User: The target is a fungal stress-response A/B barrel domain-containing protein: MAPIERITMFKIPNEADRDRVLEQYKVLAKTATKDGKPYITTMAFGPTIPDPRNKGFNLAVKMTFASLDDMKYYDTECDAHKALKAVVGPVKEDIVSAYFESLV
The starting nanobody, numbered sequentially along its chain, is: QVQLQESGGGLVQAGSSLRLACAATGSVSGIYQMGWYRQAPGKQRGMVAIIYSDGVPVYADSVKGRFTISRDNAKNTVYLQMNSLKPEDTATYYCHAVQGGSSSSKDDIDVYWGQGTQVTVSS

Modelled complex:
Amino acid sequence: MAPIERITMFKIPNEADRDRVLEQYKVLAKTATKDGKPYITTMAFGPTIPDPRNKGFNLAVKMTFASLDDMKYYDTECDAHKALKAVVGPVKEDIVSAYFESLV
Amino acid sequence: QVQLQESGGGLVQAGSSLRLACAATGSVSGIYQMGWYRQAPGKQRGMVAIIYSDGVPVYADSVKGRFTISRDNAKNTVYLQMNSLKPEDTATYYCHAVQGGSSSSKDDIDVYWGQGTQVTVSS
């Protein structure tokens, strides 16, 4: 099975709301499990460094999964992710998300 | 360290109400988020409701309009008023607290769980 990289960016205009979403990602990092075990291989997230090319996307998240199945579990089954979605959904203006196998 | 103690669970008929309470004790300064998660047999522990220190709540879709979370910061206590209970609400309810850190800080956070209180809703 090949590792899967996942990149997500959010546009969250209200900075206090963005801070709460970032806090919920810290909670997710400690609570996300599959069959009772941690399954997200690596995680990095934070506010974006200002740049016009961000196009207003002001929160970035990078995750690695051991397999496509684990990434799909994150998307549809992970209750820590459902909690994150409940926090971010009402406050996000936009989202971009992609996942891929690294060529290096 | 923070210790969380739940109370208020029980066995009730569908349509009834219950009120859960959870008190945080120990080193309680800097608790930014409190809330409730639940776990039914064969299911994952899922969020029911959380509330921030400024009183802003977040609810799971399955409980919106029926459950109300509130918080007494002076007592470091969170409450869950559960109205119009359904058999699907049957679960162990766990108090949850998040302490330390901020979004702009690299400081770590601590996540705490209570021991759980059983809520059983019979049809």
Where do they meet?

Reply: On a helical face of the target, running from D19 to T31 and including Y73, D79, A83, A86 and V87. All structures and outcomes here are predicted, not measured.

User: What does Y52W/Y59F do to the nanobody?

Reply: In CDR2, Y52 rests against target R20, and Y59 grazes target A86. The variant outperforms the start in silico, becoming the best design so far. W52 keeps R20, reaches target V87 and hydrogen-bonds to target E23, while F59 still only grazes. The larger ring may help, though both replacements arrive together.

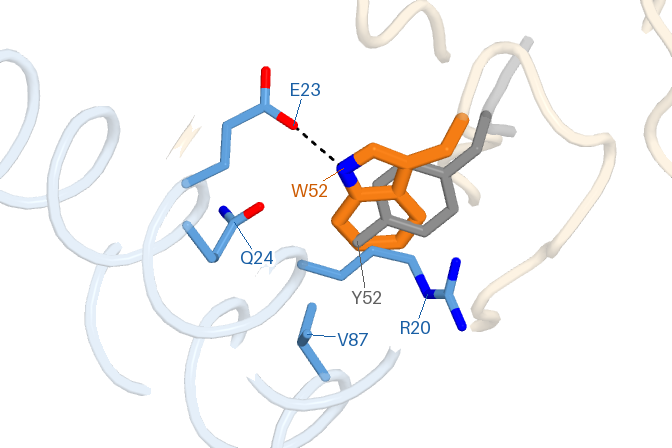
Y52W, with the old side chain gray, the new one orange, and target R20, E23, Q24 and V87 blue. In every panel, a dashed line is a polar contact in that particular model; only those that persist from model to model count as bonds in the text.

User: And D54W/S103F on top of that?

Reply: D54 in CDR2 forms a salt bridge with target R20, and S103 in CDR3 touches target D19 and L22. This variant is far less likely to bind, by the model, and has no reliable placement. Lost charge pairing or added bulk could be responsible.

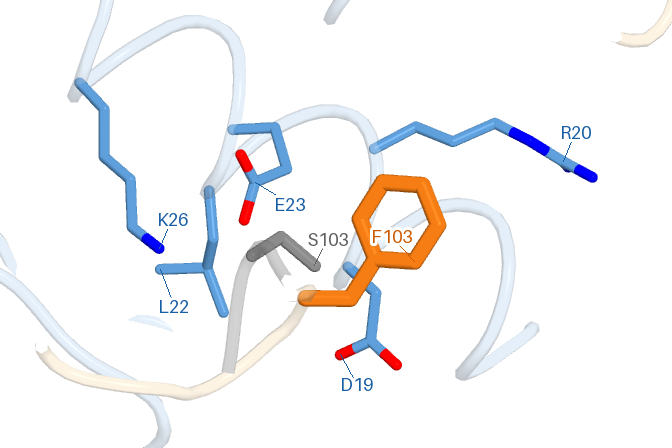
S103F near target D19, L22 and E23.

User: What about V56E/V98I?

Reply: V56 lies against target R20, and V98 against target V27. The pair underperforms in silico. Both contacts persist, and glutamate forms no salt bridge with the arginine. The contacts leave the decline unexplained.

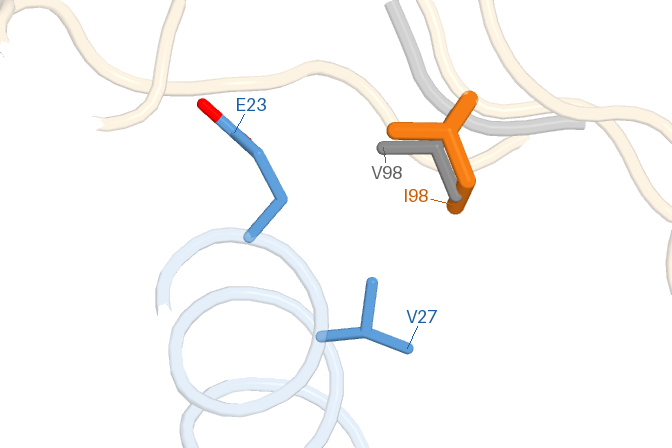
V98I beside target E23 and V27.

User: How does D54N/G101H fare?

Reply: D54 pairs with target R20, while G101 skims target K26. The variant underperforms badly in silico. Neutral N54 hardly reaches R20, H101 finds no stable partner, and W52 loses its bond to target E23. The missing charge is a plausible cause, but histidine may also disturb CDR3.

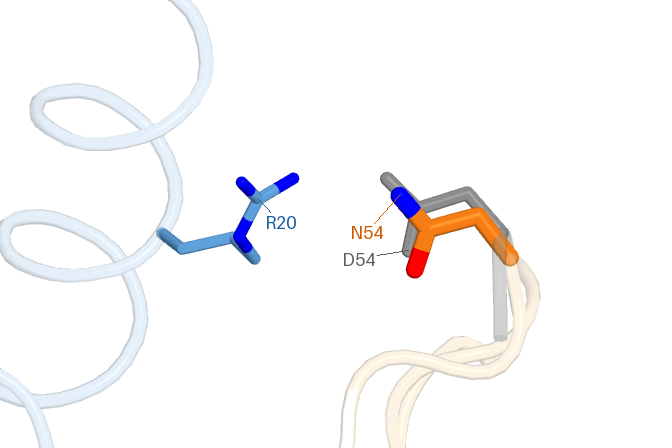
D54N beside target R20.

User: What happens with W52Q/V111D?

Reply: W52 contacts target R20, E23 and V87, and V111 leans on target K30. Binding becomes much less likely, by the model, with no dependable pose. Both replacements remove nonpolar surface that probably supports the interface.

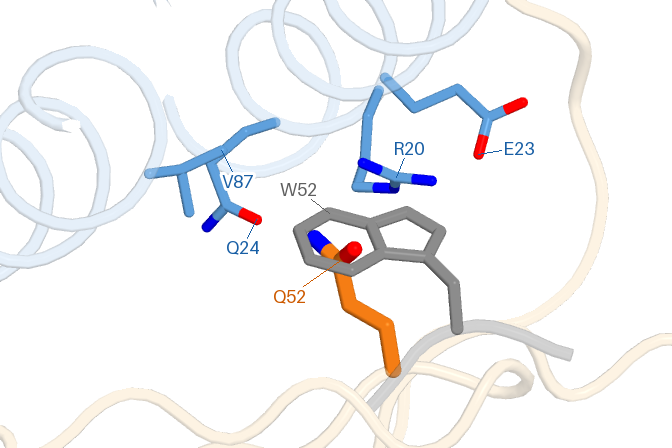
W52Q among target R20, E23, Q24 and V87.

User: And I50K alone?

Reply: I50 in CDR2 lightly touches target Q24 and V87. The variant strongly underperforms in silico and cannot be placed confidently. Lysine probably brings a charge into a sheltered spot with nothing to balance it.

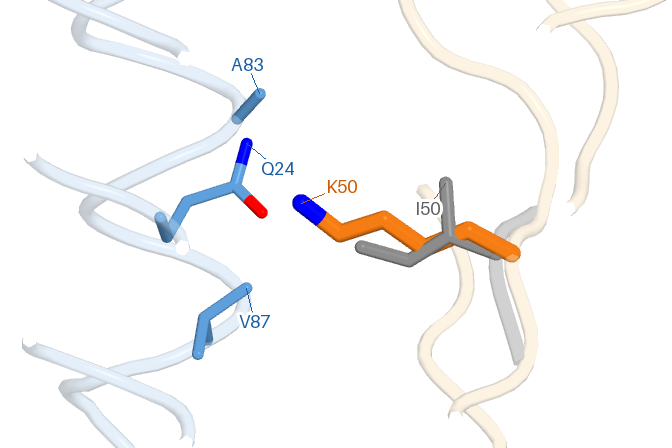
I50K laid onto the earlier design's pose, near target Q24, A83 and V87.

User: What does S102G/S104N do?

Reply: S102 hydrogen-bonds to target K26 through its backbone, and S104 has no steady partner. This pair is more likely to bind, by the model, and becomes the best design so far. G102 keeps the bond, N104 brushes target D19, L22 and P47, and the nanobody's Y32 settles against target E23. Glycine may ease the loop's turn, though its share is unknown.

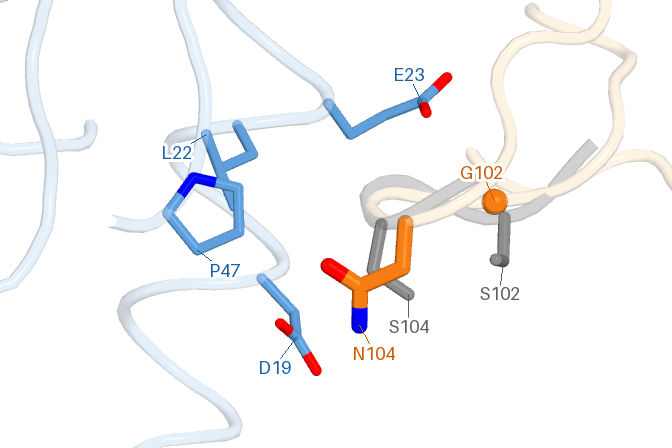
S102G/S104N near target D19, L22, E23 and P47.

User: How about D54Y/I109N?

Reply: D54 holds target R20. I109 in CDR3 nestles among target K26, V27 and K30, with a backbone bond to K30. The result underperforms severely in silico, with no trustworthy pose. Losing either the salt bridge or the hydrophobic contact could explain it.

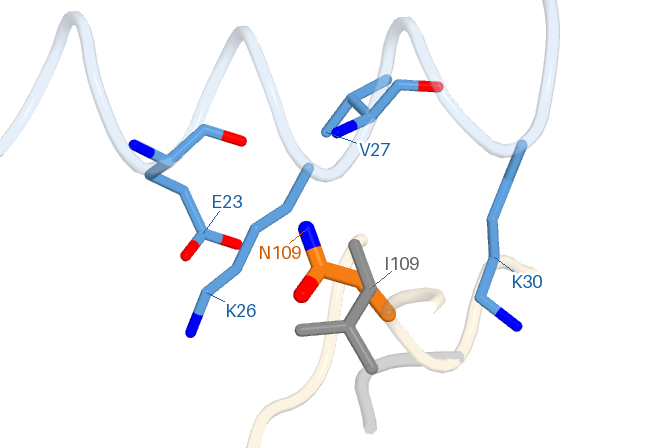
I109N laid onto the earlier design's pose, near target K26, V27 and K30.

User: And V56I/I109L?

Reply: V56 touches target R20, and I109 spans target K26, V27 and K30. The variant is far less likely to bind, by the model. I56 retains R20, but L109 loses V27, suggesting that branching matters, although I56 may contribute too.

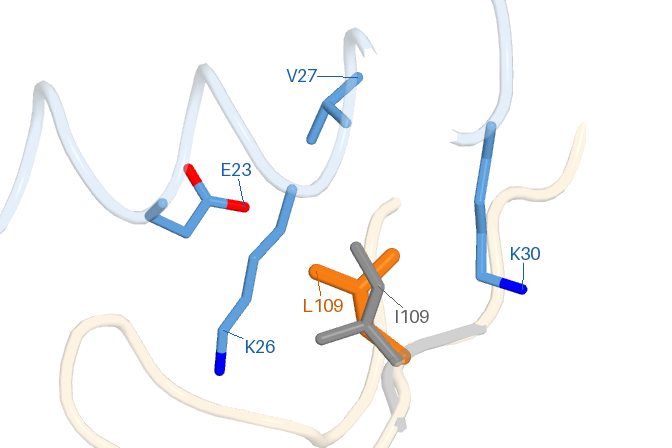
I109L beside target K26, V27 and K30.

User: What about Y32W?

Reply: Y32 in CDR1 lies against target E23. The replacement outperforms in silico and is carried into the best design so far. W32 covers both E23 and target V27, and the backbone of the nanobody's D107 bonds to target K26. The broader ring likely shields more of the exposed valine.

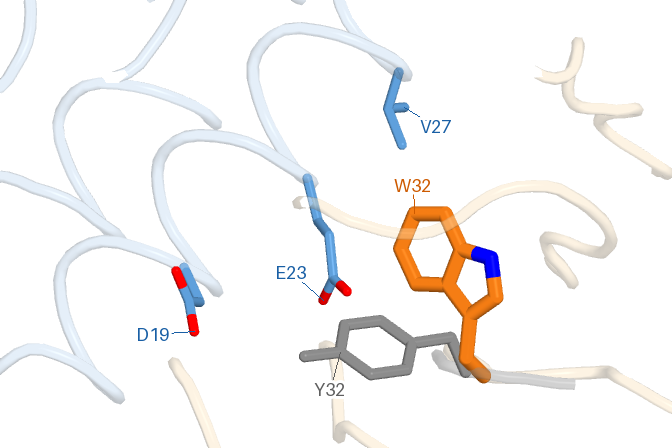
Y32W near target D19, E23 and V27.

User: What comes of G101S/I109W?

Reply: G101 now bonds through its backbone to target K26, and I109 covers target K26, V27 and K30. Binding is less likely, by the model. S101 loses contact, and W109 adds a bond to K26's backbone but misses V27. The salt bridge to K30 shifts from the nanobody's D108 to D110, suggesting a rearranged loop.

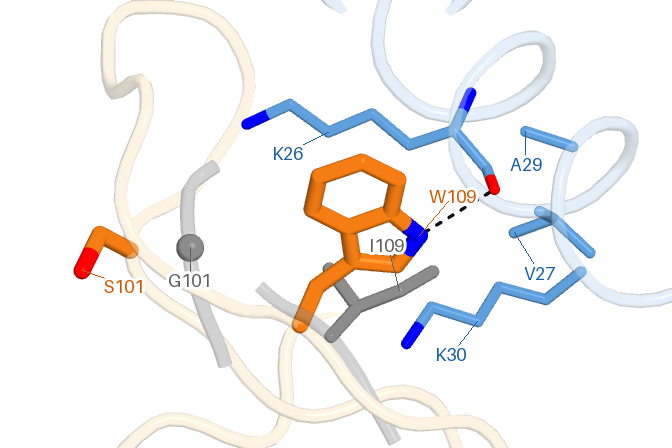
G101S/I109W near target K26, V27, A29 and K30.

User: And going back with W52Y?

Reply: W52 bridges target R20 and V87 and bonds to target E23. The reversal underperforms by a wide margin in silico. Tyrosine bonds to target Q24 and R20's backbone, but loses V87 and E23, and several CDR3 backbone bonds disappear. This lone replacement supports tryptophan's role in the earlier gain.

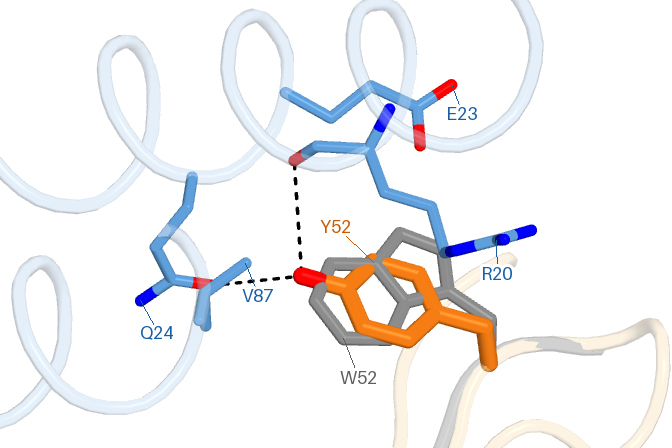
W52Y among target R20, E23, Q24 and V87.

User: How does D108Y/I109Q do?

Reply: D108 forms a salt bridge with target K30, and I109 sits against target K26, V27 and K30. The model makes this variant much less likely to bind. Y108 merely rests on K30, and Q109 keeps only the backbone bond. Charge pairing and nonpolar packing vanish together, so either could matter.

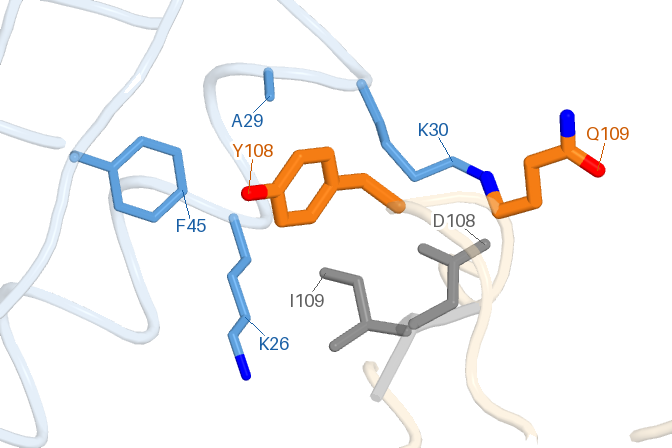
D108Y/I109Q near target K26, K30 and F45, with the old binder laid onto the new pose.

User: What about D54W/G102A?

Reply: D54 pairs with target R20, and G102's backbone bonds to target K26. In silico, the variant underperforms heavily and finds no convincing pose. Every variant lacking D54 fares poorly, which points to the salt bridge, though each carries another replacement.

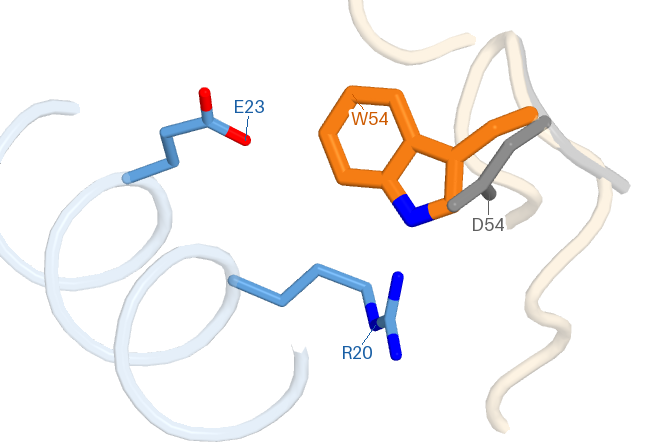
D54W laid onto the earlier design's pose, near target R20 and E23.

User: And W32D/V58L?

Reply: W32 covers target E23 and V27, while V58 in CDR2 meets target A86 and V87. The pair is far less likely to bind, by the model. L58 preserves its contacts, but D32 loses V27 and puts a negative charge beside E23. Repulsion and lost packing are the likelier causes.

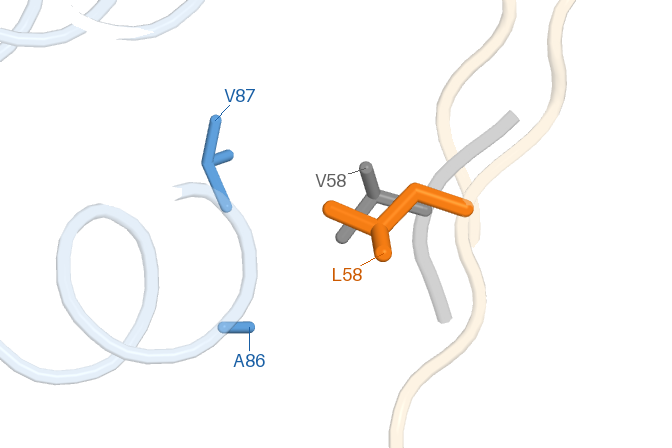
V58L beside target A86 and V87.

User: What does I109L do by itself?

Reply: I109 fits against target K26, V27 and K30. Leucine underperforms it in silico. Contact with V27 goes again, as does the bond from the nanobody's D107 to K26. The two side chains are isomers, so shape is the probable explanation.

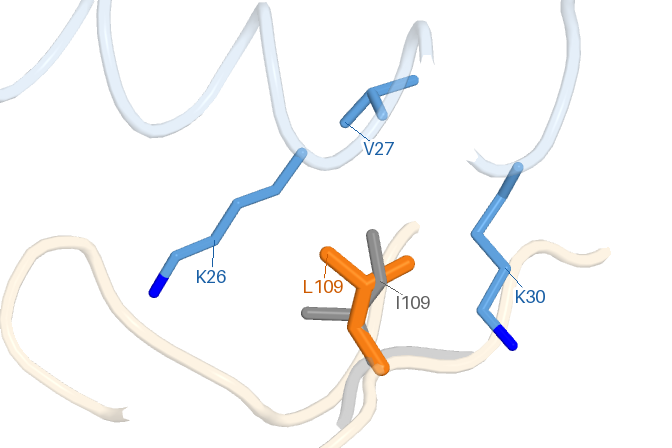
I109L next to target K26, V27 and K30.

User: How about W32Y/G102S?

Reply: W32 touches target E23 and V27, and G102 bonds to target K26. Restoring both starting residues makes binding less likely, by the model. S102 keeps the bond, but Y32 misses V27, and the nanobody's S103 leaves E23. This fits tryptophan's advantage without isolating glycine's.

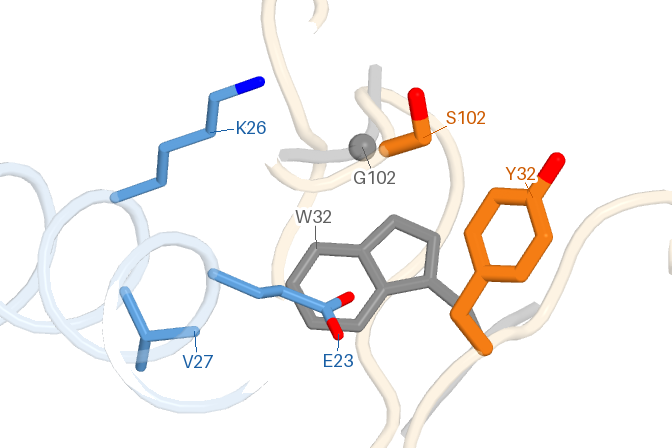
W32Y/G102S near target E23, K26 and V27.

User: And S103K/S105L?

Reply: S103 touches target D19, L22 and E23, and S105's backbone bonds to target K26. The variant underperforms in silico. L105 keeps its bond and takes over those contacts, adding target P47, while K103 disengages. Meanwhile, W32 loses target V27 and W52 its bond to E23, so the new packing may come at their expense.

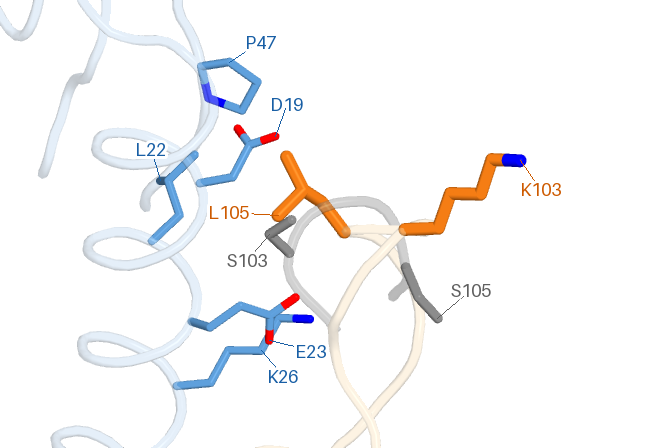
S103K/S105L near target D19, L22, E23, K26 and P47.

User: What happens with V58Y/I109V?

Reply: V58 rests on target A86 and V87, and I109 on target K26, V27 and K30. By the model, binding is much less likely. Y58 trades A86 for packing and a hydrogen bond with target R20, while V109 reaches only K26. Valine seems too short, though tyrosine may share the blame.

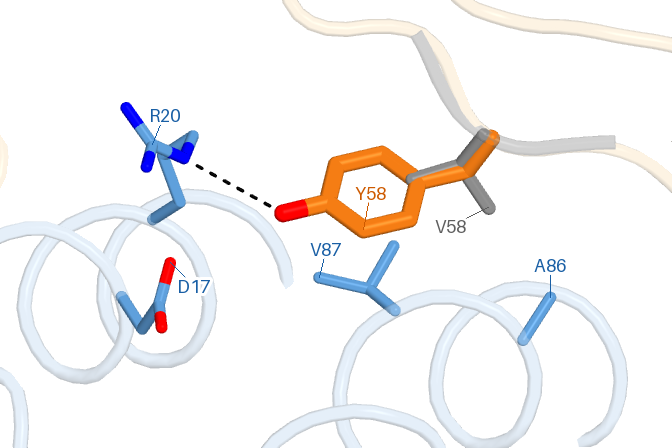
V58Y near target D17, R20, A86 and V87.

User: Which design comes out ahead overall?

Reply: The one carrying Y32W/Y52W/Y59F/S102G/S104N. It far outperforms the start in silico, with a confidently predicted interface.
Its sequence is: QVQLQESGGGLVQAGSSLRLACAATGSVSGIWQMGWYRQAPGKQRGMVAIIWSDGVPVFADSVKGRFTISRDNAKNTVYLQMNSLKPEDTATYYCHAVQGGGSNSKDDIDVYWGQGTQVTVSS

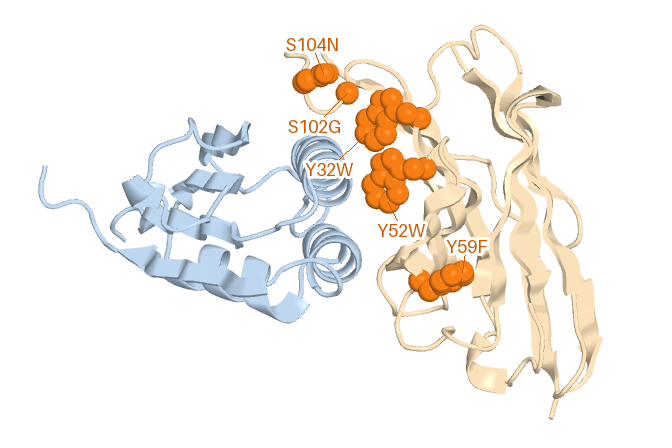
The whole final complex, with the target pale blue, the binder pale orange and the changed side chains as orange spheres.

User: So what does this target want from a binder?

Reply: The predictions favor tryptophan at nanobody position 32, covering target E23 and V27, and at 52, joining target R20, E23 and V87. They favor isoleucine at 109, where no alternative tried keeps contact with target V27. Acidic D54 and D108 pair with target R20 and K30, although neither is tested alone. The best design also keeps valines at 56, 58, 98 and 111 for packing, and small residues at 101 to 103, whose backbones bond to target E23 and K26.

The predictions disfavor lysine at 50 and, less directly, an acid at 32 or bulky side chains at 101 and 103. Extra hydrogen bonds do not appear to make up for lost packing on target V27 and V87.